# Designing a minibinder for a Microbacterium helix-turn-helix protein

The target is a helix-turn-helix domain-containing protein from unclassified Microbacterium.

Target sequence: MPSRVLALVAEQLRAFRNAGGFSQEEMAEKIDCSIPTYRCLEQATPDPTHIPDPKLSTLMRVLHTLDLDEALLDALKGIDSTERPLDGEAG

Starting binder: SLSLREQLKKLHASFILKNASGKESTLEEKLNYLESLKEIVKENLPEEKAKEIIKEIDKMMERLKAGMPLSSEDYVKIHQKIRKAAQ

A model of the two together, with the target as the first chain:
């Protein structure tokens, strides 16, 4: 899992939460994950001491909440030489 | 609406991932994105709501033309405003 992708997601999570005025608990509810899991995802940086390792299902729910799920699939197709598609098909 | 939400989702996600993923978005690309948002807003929202949102988008475009950057929060904020107005 590239740390840059997780850092982008973290930045978008922070931006989304701040723009909407949500608590971390409310964000965890929107995503359907635990509060500790949410905090870990929100704190990711491009060069972290620890790299988050979320389940694929959690990451997909995060992307759906952020309206980013289709664009991530498109971006992965566009850079296919660097990473394999998650399931190899567009939804 | 389904059409408005789908248009917003595709435009927003494509731009945010490109712009924030380390790829360089040119000034032209950023302005084209904001112009596309204005078109979606004009086509899908009541004139009163559309006018307010368009005015905010125009201010964002002026910041970019002046060489000032927009943050991820700025783009998320306008996206959320459009989504809220569509409900």
């Amino acid at each position: 899992m590239p740390s840059r992708v997780l850092a982008l997601v973290a930045e978008q999570l922070r931006a989304f939460r701040n723009a909407g005025g949500f608590s971390q608990e409310e964000m965890a509810e929107k995503i359907d994950c635990s509060i500790p899991t949410y905090r870990c995802l929100e704190q990711a940086t491009p060069d972290p001491t620890h790299i988050p390792d979320p389940k694929l299902s959690t990451l997909m729910r995060v992307l759906h909440t952020l309206d980013l799920d289709e664009a991530l699939l498109d971006a992965l197709k566009g850079i296919d030489s660097t990473e394999r598609p998650l399931d190899g098909e567009a939804g | 609406s389904l059409s408005l939400r789908e248009q917003l989702k595709k435009l927003h996600a494509s731009f945010i991932l490109k712009n924030a993923s380390g790829k360089e978005s040119t000034l032209e690309e950023k302005l084209n994105y904001l112009e596309s948002l204005k078109e979606i807003v004009k086509e899908n929202l009541p004139e009163e709501k559309a006018k307010e949102i368009i005015k905010e988008i125009d201010k964002m475009m002026e910041r970019l033309k002046a060489g000032m950057p927009l943050s991820s929060e700025d783009y998320v904020k306008i996206h959320q405003k459009i989504r809220k107005a569509a409900q």

All structures and binding outcomes here are predicted by computation rather than measured.

## Design 1: S21D and E73W

Problem: The binder's loop residue Ser21 makes a backbone hydrogen bond to target Arg4, and its Glu73, in helix 4, rests against target Ala15 and Asn18. How does a design with S21D and E73W compare with the parent (the best design so far, here the starting binder)?

Solution: It probably underperforms the parent by a wide margin. No reliable bound arrangement emerges, and neither replacement can be blamed separately.

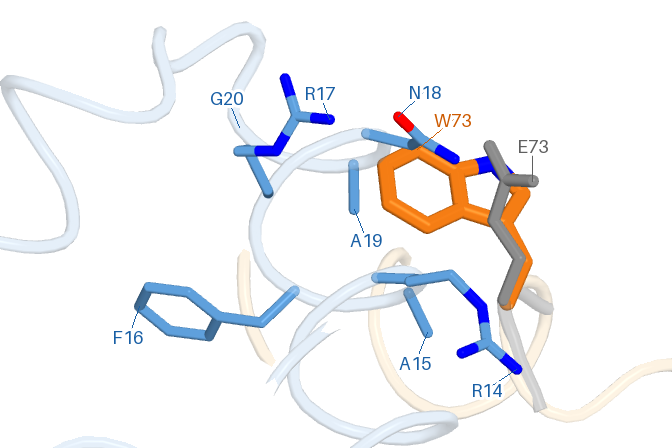
E73W laid onto the parent's pose near target Ala15 and Asn18, with the old side chain gray, the new one orange and target residues blue. The close-ups each come from a single predicted structure, whose polar contacts are dashed; the text counts only contacts that most of the models share.

## Design 2: A13T

Problem: Ala13, in binder helix 1, touches target Ala71. What is the likely effect of A13T?

Solution: Likely a large gain in binding, and this design becomes the parent. Thr13 hydrogen-bonds to the backbone of target Asp69 and contacts that residue and Leu72. Its hydroxyl and methyl groups plausibly suit this partly polar, partly greasy spot. Target Asp69 also trades its salt bridge from binder Lys9 to Lys10 and lies near the like-charged binder Glu6, while binder His12 gains a hydrogen bond to target Gln12.

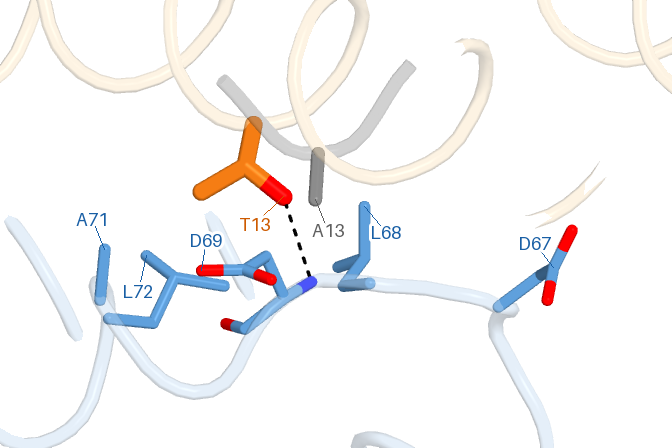
A13T beside target Asp69, Ala71 and Leu72.

## Design 3: K10R and H12Y

Problem: Binder Lys10 forms a salt bridge with target Asp69, while binder His12 hydrogen-bonds to target Gln12 and touches Leu68. How does a design with K10R and H12Y fare?

Solution: It is predicted to fare better and becomes the parent. Tyr12 keeps histidine's contacts and also lies against target Gln12. Arg10 only grazes target Asp69, and binder Arg5 adds packing against target Asp67. Binder Ile16 and Asn19 lose packing with target Leu8, and binder His79 loses its hydrogen bond to target Asp67. The larger ring may help, but neither replacement is tested alone.

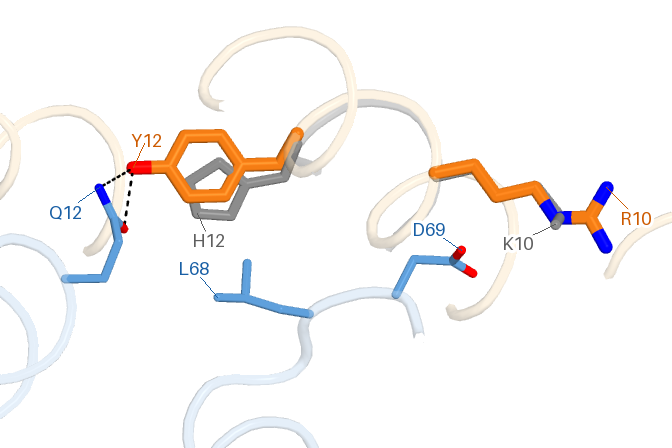
H12Y and K10R with target Gln12, Leu68 and Asp69.

## Design 4: N19E

Problem: Asn19, in binder helix 1, just brushes target Leu8. Is there any binding penalty from N19E?

Solution: None is predicted, and no bonus either, so the parent stays. Glu19 sits near the like-charged target Glu11, apparently at little cost.

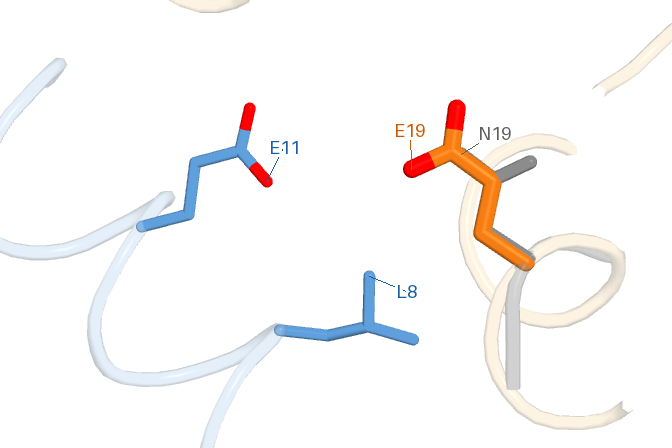
N19E near target Leu8 and Glu11.

## Design 5: Y33F

Problem: Tyr33, in binder helix 2, has no lasting contact with the target. Does Y33F make the binder less sticky?

Solution: Yes, it is modelled as less sticky. Phe33 also stays off the target, yet binder Tyr12 loses its contacts with target Gln12 and Leu68. The missing hydroxyl may help position helix 1.

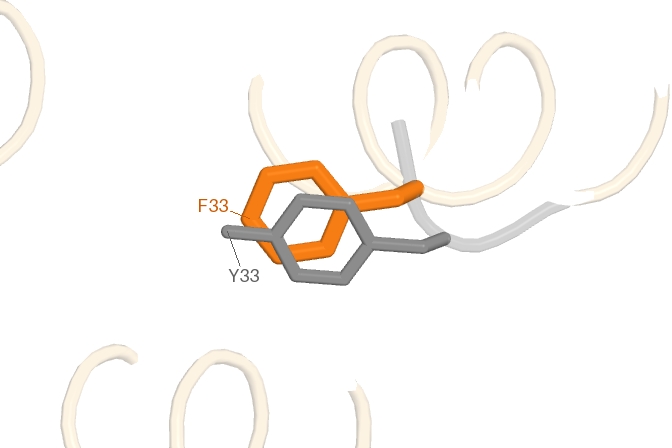
Y33F, with no target residue close enough to draw.

## Design 6: I16V and V76Y

Problem: Binder Ile16 (helix 1) meets target Gln12 and Leu68, and binder Val76 (helix 4) meets target Ala15 and Phe16. Imagine making I16V and V76Y together. How would affinity compare?

Solution: Predicted affinity is far lower, with no dependable pose. Tyrosine may crowd its site, or the shorter valine may leave a gap.

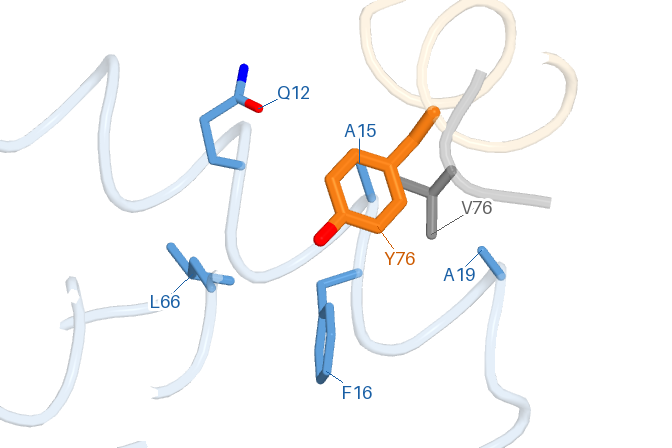
V76Y beside target Ala15, Phe16 and Ala19.

## Design 7: T13K and S72G

Problem: Binder Thr13 hydrogen-bonds to the target's Asp69 backbone, and Ser72, in binder helix 4, to target Glu11. How do T13K and S72G affect the design?

Solution: It probably falls far short of the parent, and its placement on the target is uncertain. Both replacements remove a hydrogen-bonding hydroxyl, so either could be responsible.

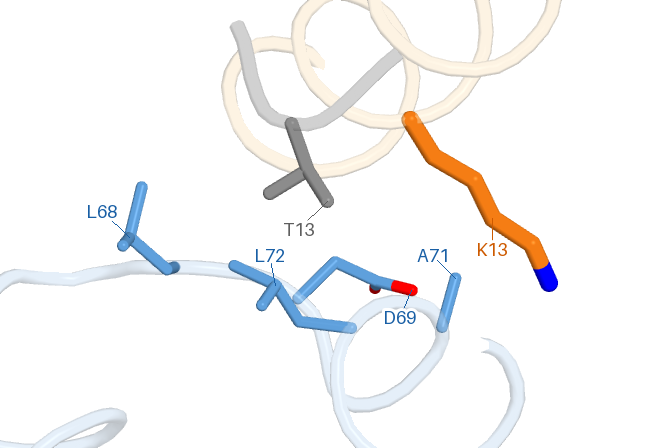
T13K laid onto the parent's pose near target Asp69 and Leu72.

## Design 8: S72A and E73P

Problem: Binder Ser72 hydrogen-bonds to target Glu11, and binder Glu73 now rests on target Asn18 and Ala19. What are S72A and E73P likely to do?

Solution: A large loss in binding is likely, and no convincing complex emerges. Alanine lacks the hydroxyl and proline may distort helix 4, but their effects cannot be separated.

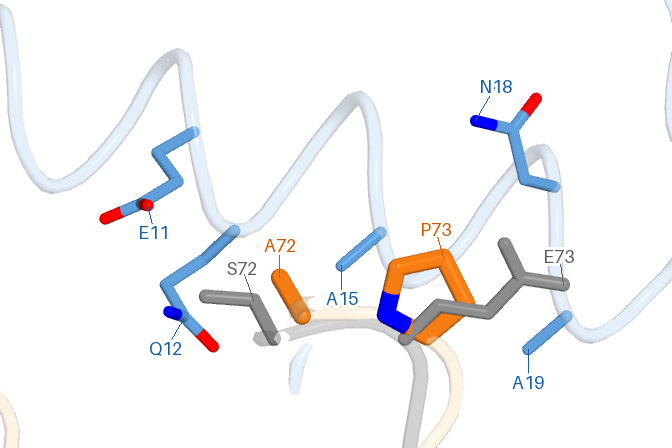
S72A and E73P with target Glu11, Asn18 and Ala19.

## Design 9: T13Y and S21Q

Problem: Binder Thr13 nestles against target Asp69 and Leu72, while binder Ser21 now only skims target Arg4. How does a design with T13Y and S21Q fare?

Solution: It fares far worse in the prediction, which finds no trustworthy pose. Tyrosine may be too bulky for threonine's site, though S21Q could contribute.

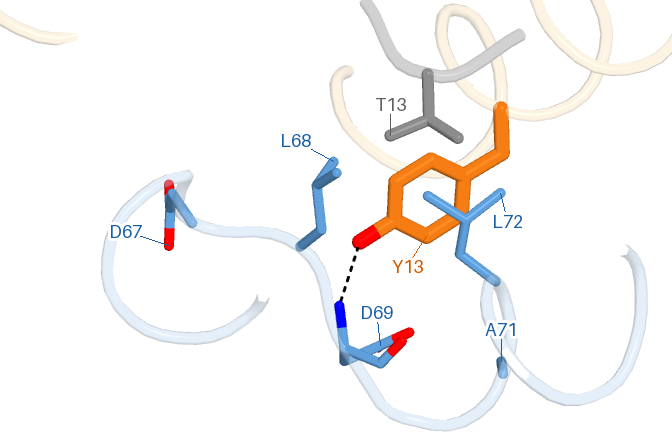
T13Y beside target Asp69, Ala71 and Leu72.

## Design 10: R5E

Problem: Arg5, in binder helix 1, forms a salt bridge with target Asp67. Does R5E carry a binding penalty?

Solution: Neither penalty nor bonus is predicted, and the parent stays. Glu5 puts a negative charge near target Asp67, perhaps tolerated because binder Lys9 and Arg83 still pair with that aspartate.

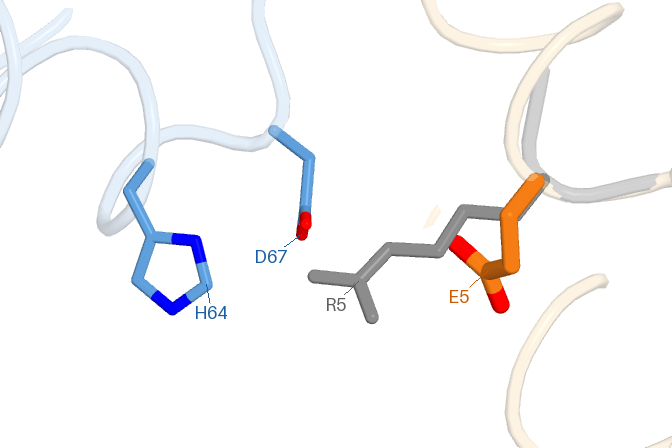
R5E near target His64 and Asp67.

## Design 11: Q80L

Problem: Gln80, in binder helix 4, lightly touches target Phe16 and Ala19. Is the binder less sticky with Q80L?

Solution: No, it is computed to be about equally sticky, so the parent is kept. Leu80 makes the same light contacts, suggesting that the amide is dispensable.

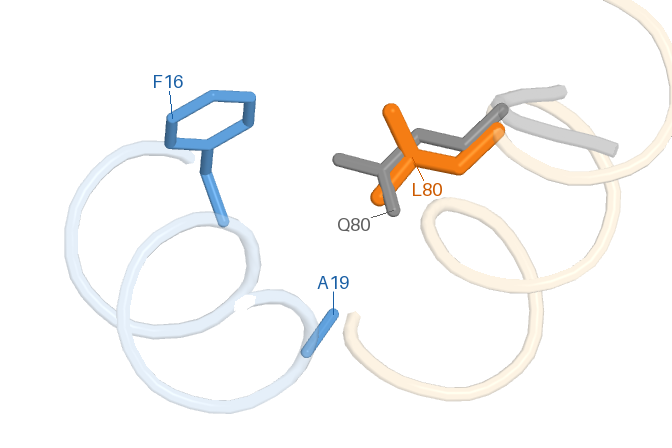
Q80L with target Phe16 and Ala19.

## Design 12: Y12M

Problem: Binder Tyr12 hydrogen-bonds to target Gln12 and lies against both it and Leu68. Imagine changing only Y12M. How would affinity compare?

Solution: Expected affinity is far lower. Met12 keeps only the contact with target Leu68, and binder Val76 loses its packing with target Phe16. Hydrophobic contact alone seems insufficient at position 12.

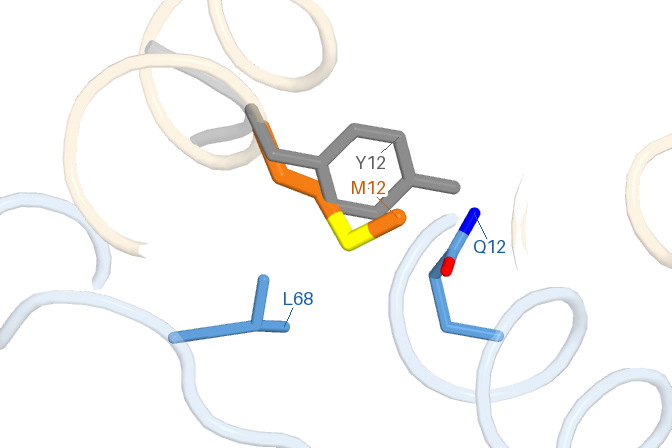
Y12M with target Gln12 and Leu68.

## Design 13: K9H

Problem: Lys9, in binder helix 1, lies along the target loop Asp67, Leu68 and Asp69, forming a salt bridge with Asp67. How does K9H affect the design?

Solution: It probably underperforms the parent severely, with no reliable pose. Histidine, shorter and mostly neutral, presumably lacks lysine's reach and charge.

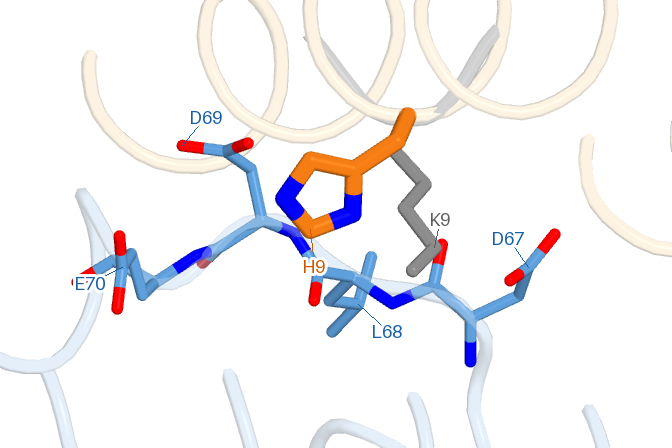
K9H laid onto the parent's pose near target Asp67, Leu68 and Asp69.

## Design 14: L17F

Problem: Leu17, in binder helix 1, contacts target Leu72. What is the likely effect of L17F?

Solution: Likely a loss in binding. Phe17 still meets target Leu72, and binder Asn19 gains packing with target Leu8, so the contacts do not explain the decline.

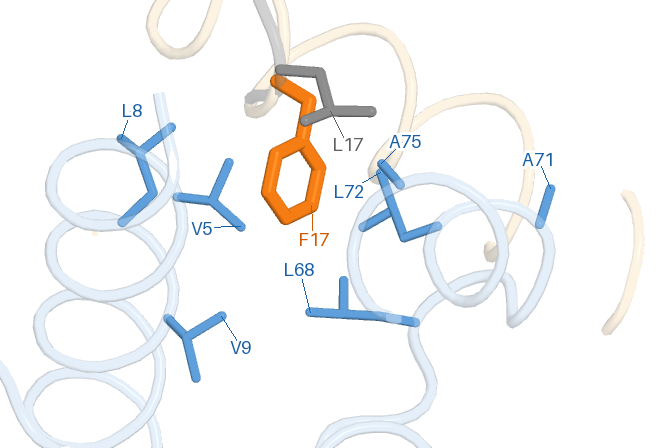
L17F among target Leu8, Leu72 and Ala75.

## Design 15: T13A and A20G

Problem: Binder Thr13 hydrogen-bonds to the target's Asp69 backbone, while Ala20, further along binder helix 1, grazes target Arg4, Val5 and Leu8. How does a design with T13A and A20G fare?

Solution: It is predicted to fare far worse. Ala13 touches target Ala71 and Leu72 without the hydrogen bond, and Gly20 brushes target Arg4 and Leu8. Reversing A13T plausibly costs much, although glycine may also loosen the helix.

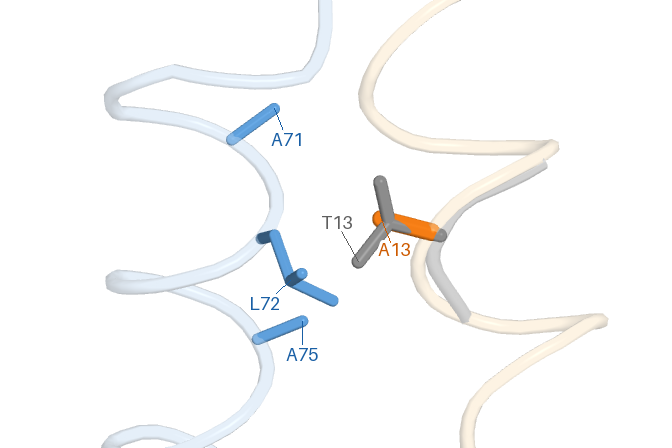
T13A, with the parent laid onto the new pose, near target Ala71, Leu72 and Ala75.

## Design 16: K9R and V76E

Problem: Binder Lys9 pairs with target Asp67, and binder Val76 sits on target Ala15 and Phe16. Is there any binding penalty from K9R with V76E?

Solution: Yes, a heavy predicted penalty, with no clear bound arrangement. Arginine preserves the charge, so glutamate against a nonpolar patch is the likelier cause, though this is untested alone.

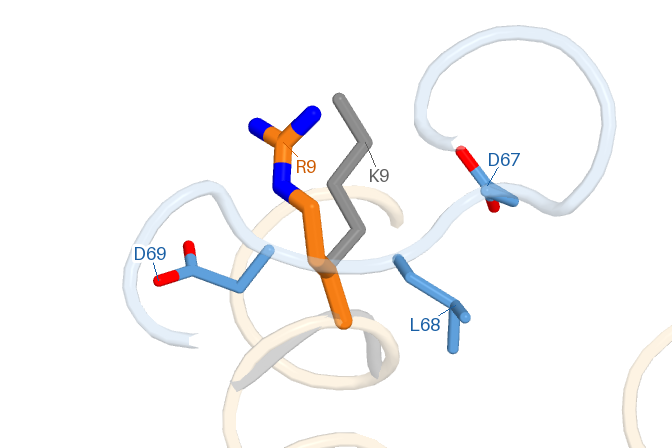
K9R laid onto the parent's pose near target Asp67, Leu68 and Asp69.

## Design 17: S72N

Problem: Binder Ser72 sits against target Glu11 and hydrogen-bonds to it. Does S72N make the binder less sticky?

Solution: Yes, far less sticky in the model. Asn72 loses the hydrogen bond and only skims target Glu11, Gln12 and Ala15. The longer amide apparently cannot reproduce serine's close fit.

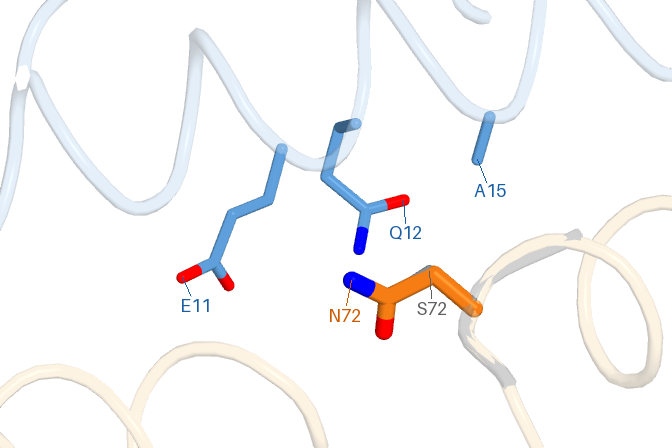
S72N beside target Glu11, Gln12 and Ala15.

## Design 18: Q80G

Problem: Binder Gln80 makes glancing contact with target Phe16 and Ala19. Imagine the parent with Q80G. How would its affinity compare?

Solution: Computed affinity is far lower. Gly80 has no persistent target contact, and binder Val76 exchanges target Phe16 for Ala19. Since leucine is tolerated, position 80 may need a side chain that supports the helix.

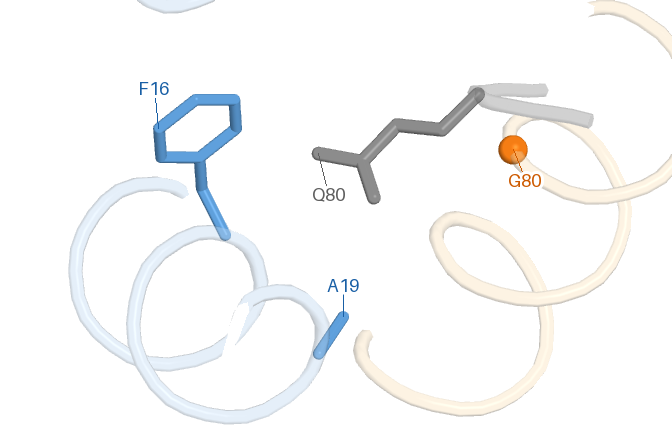
Q80G with target Phe16 and Ala19.

## Design 19: Y12K

Problem: Binder Tyr12 touches target Gln12 and Leu68, hydrogen-bonding to the former. How does Y12K affect the design?

Solution: It probably underperforms the parent. Lys12 loses target Gln12 but keeps Leu68 and hydrogen-bonds to the target's Leu66 backbone. That bond may explain why the loss is smaller than with methionine.

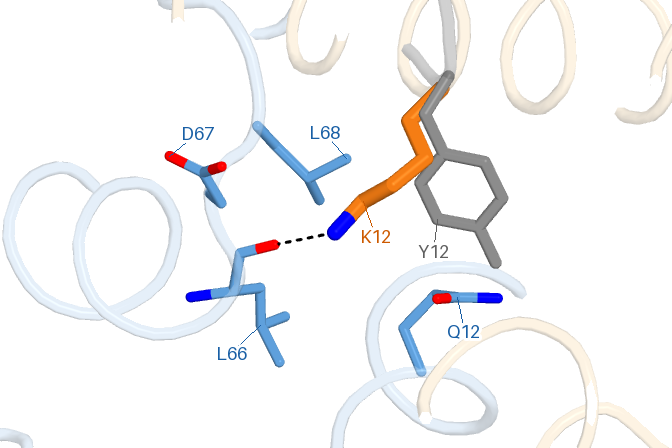
Y12K among target Gln12, Leu66 and Leu68.

## What the target wants from a binder

The best design overall is Design 3, which carries A13T, K10R and H12Y and is predicted to bind far better than the starting binder.

Final binder: SLSLREQLKRLYTSFILKNASGKESTLEEKLNYLESLKEIVKENLPEEKAKEIIKEIDKMMERLKAGMPLSSEDYVKIHQKIRKAAQ

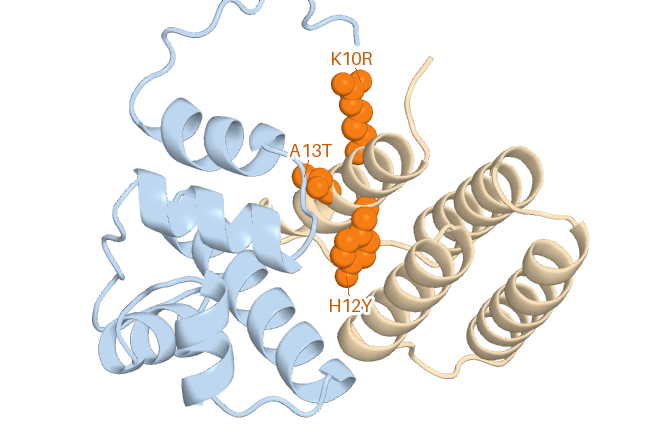
The final complex, with the target pale blue, the binder pale orange and side chains that differ from the start as orange spheres.

Binder helices 1 and 4 carry the modelled interface. On helix 1, the predictions favor threonine at position 13 to bond with the target's Asp69 backbone, and a long, positive lysine at 9 to reach target Asp67. At 12 they favor a ring that can hydrogen-bond to target Gln12 while covering Leu68, as tyrosine does. Binder Ile16 and Leu17 add aliphatic packing, with leucine preferred over phenylalanine at 17.

On helix 4, they favor a small serine at 72 against target Glu11, and glutamine or leucine at 80. The compact, nonpolar binder Val76 covers target Ala15 and Phe16, though it is only replaced alongside other changes. Binder Glu73 and Lys77 rest on target Ala19, and binder Arg83 pairs with target Asp67.

Binder positions 5 and 19 tolerate glutamate. The predictions argue against glycine at 80, against removing the hydroxyl of binder Tyr33 and, more tentatively, against bulky or charged side chains at 13 and 76.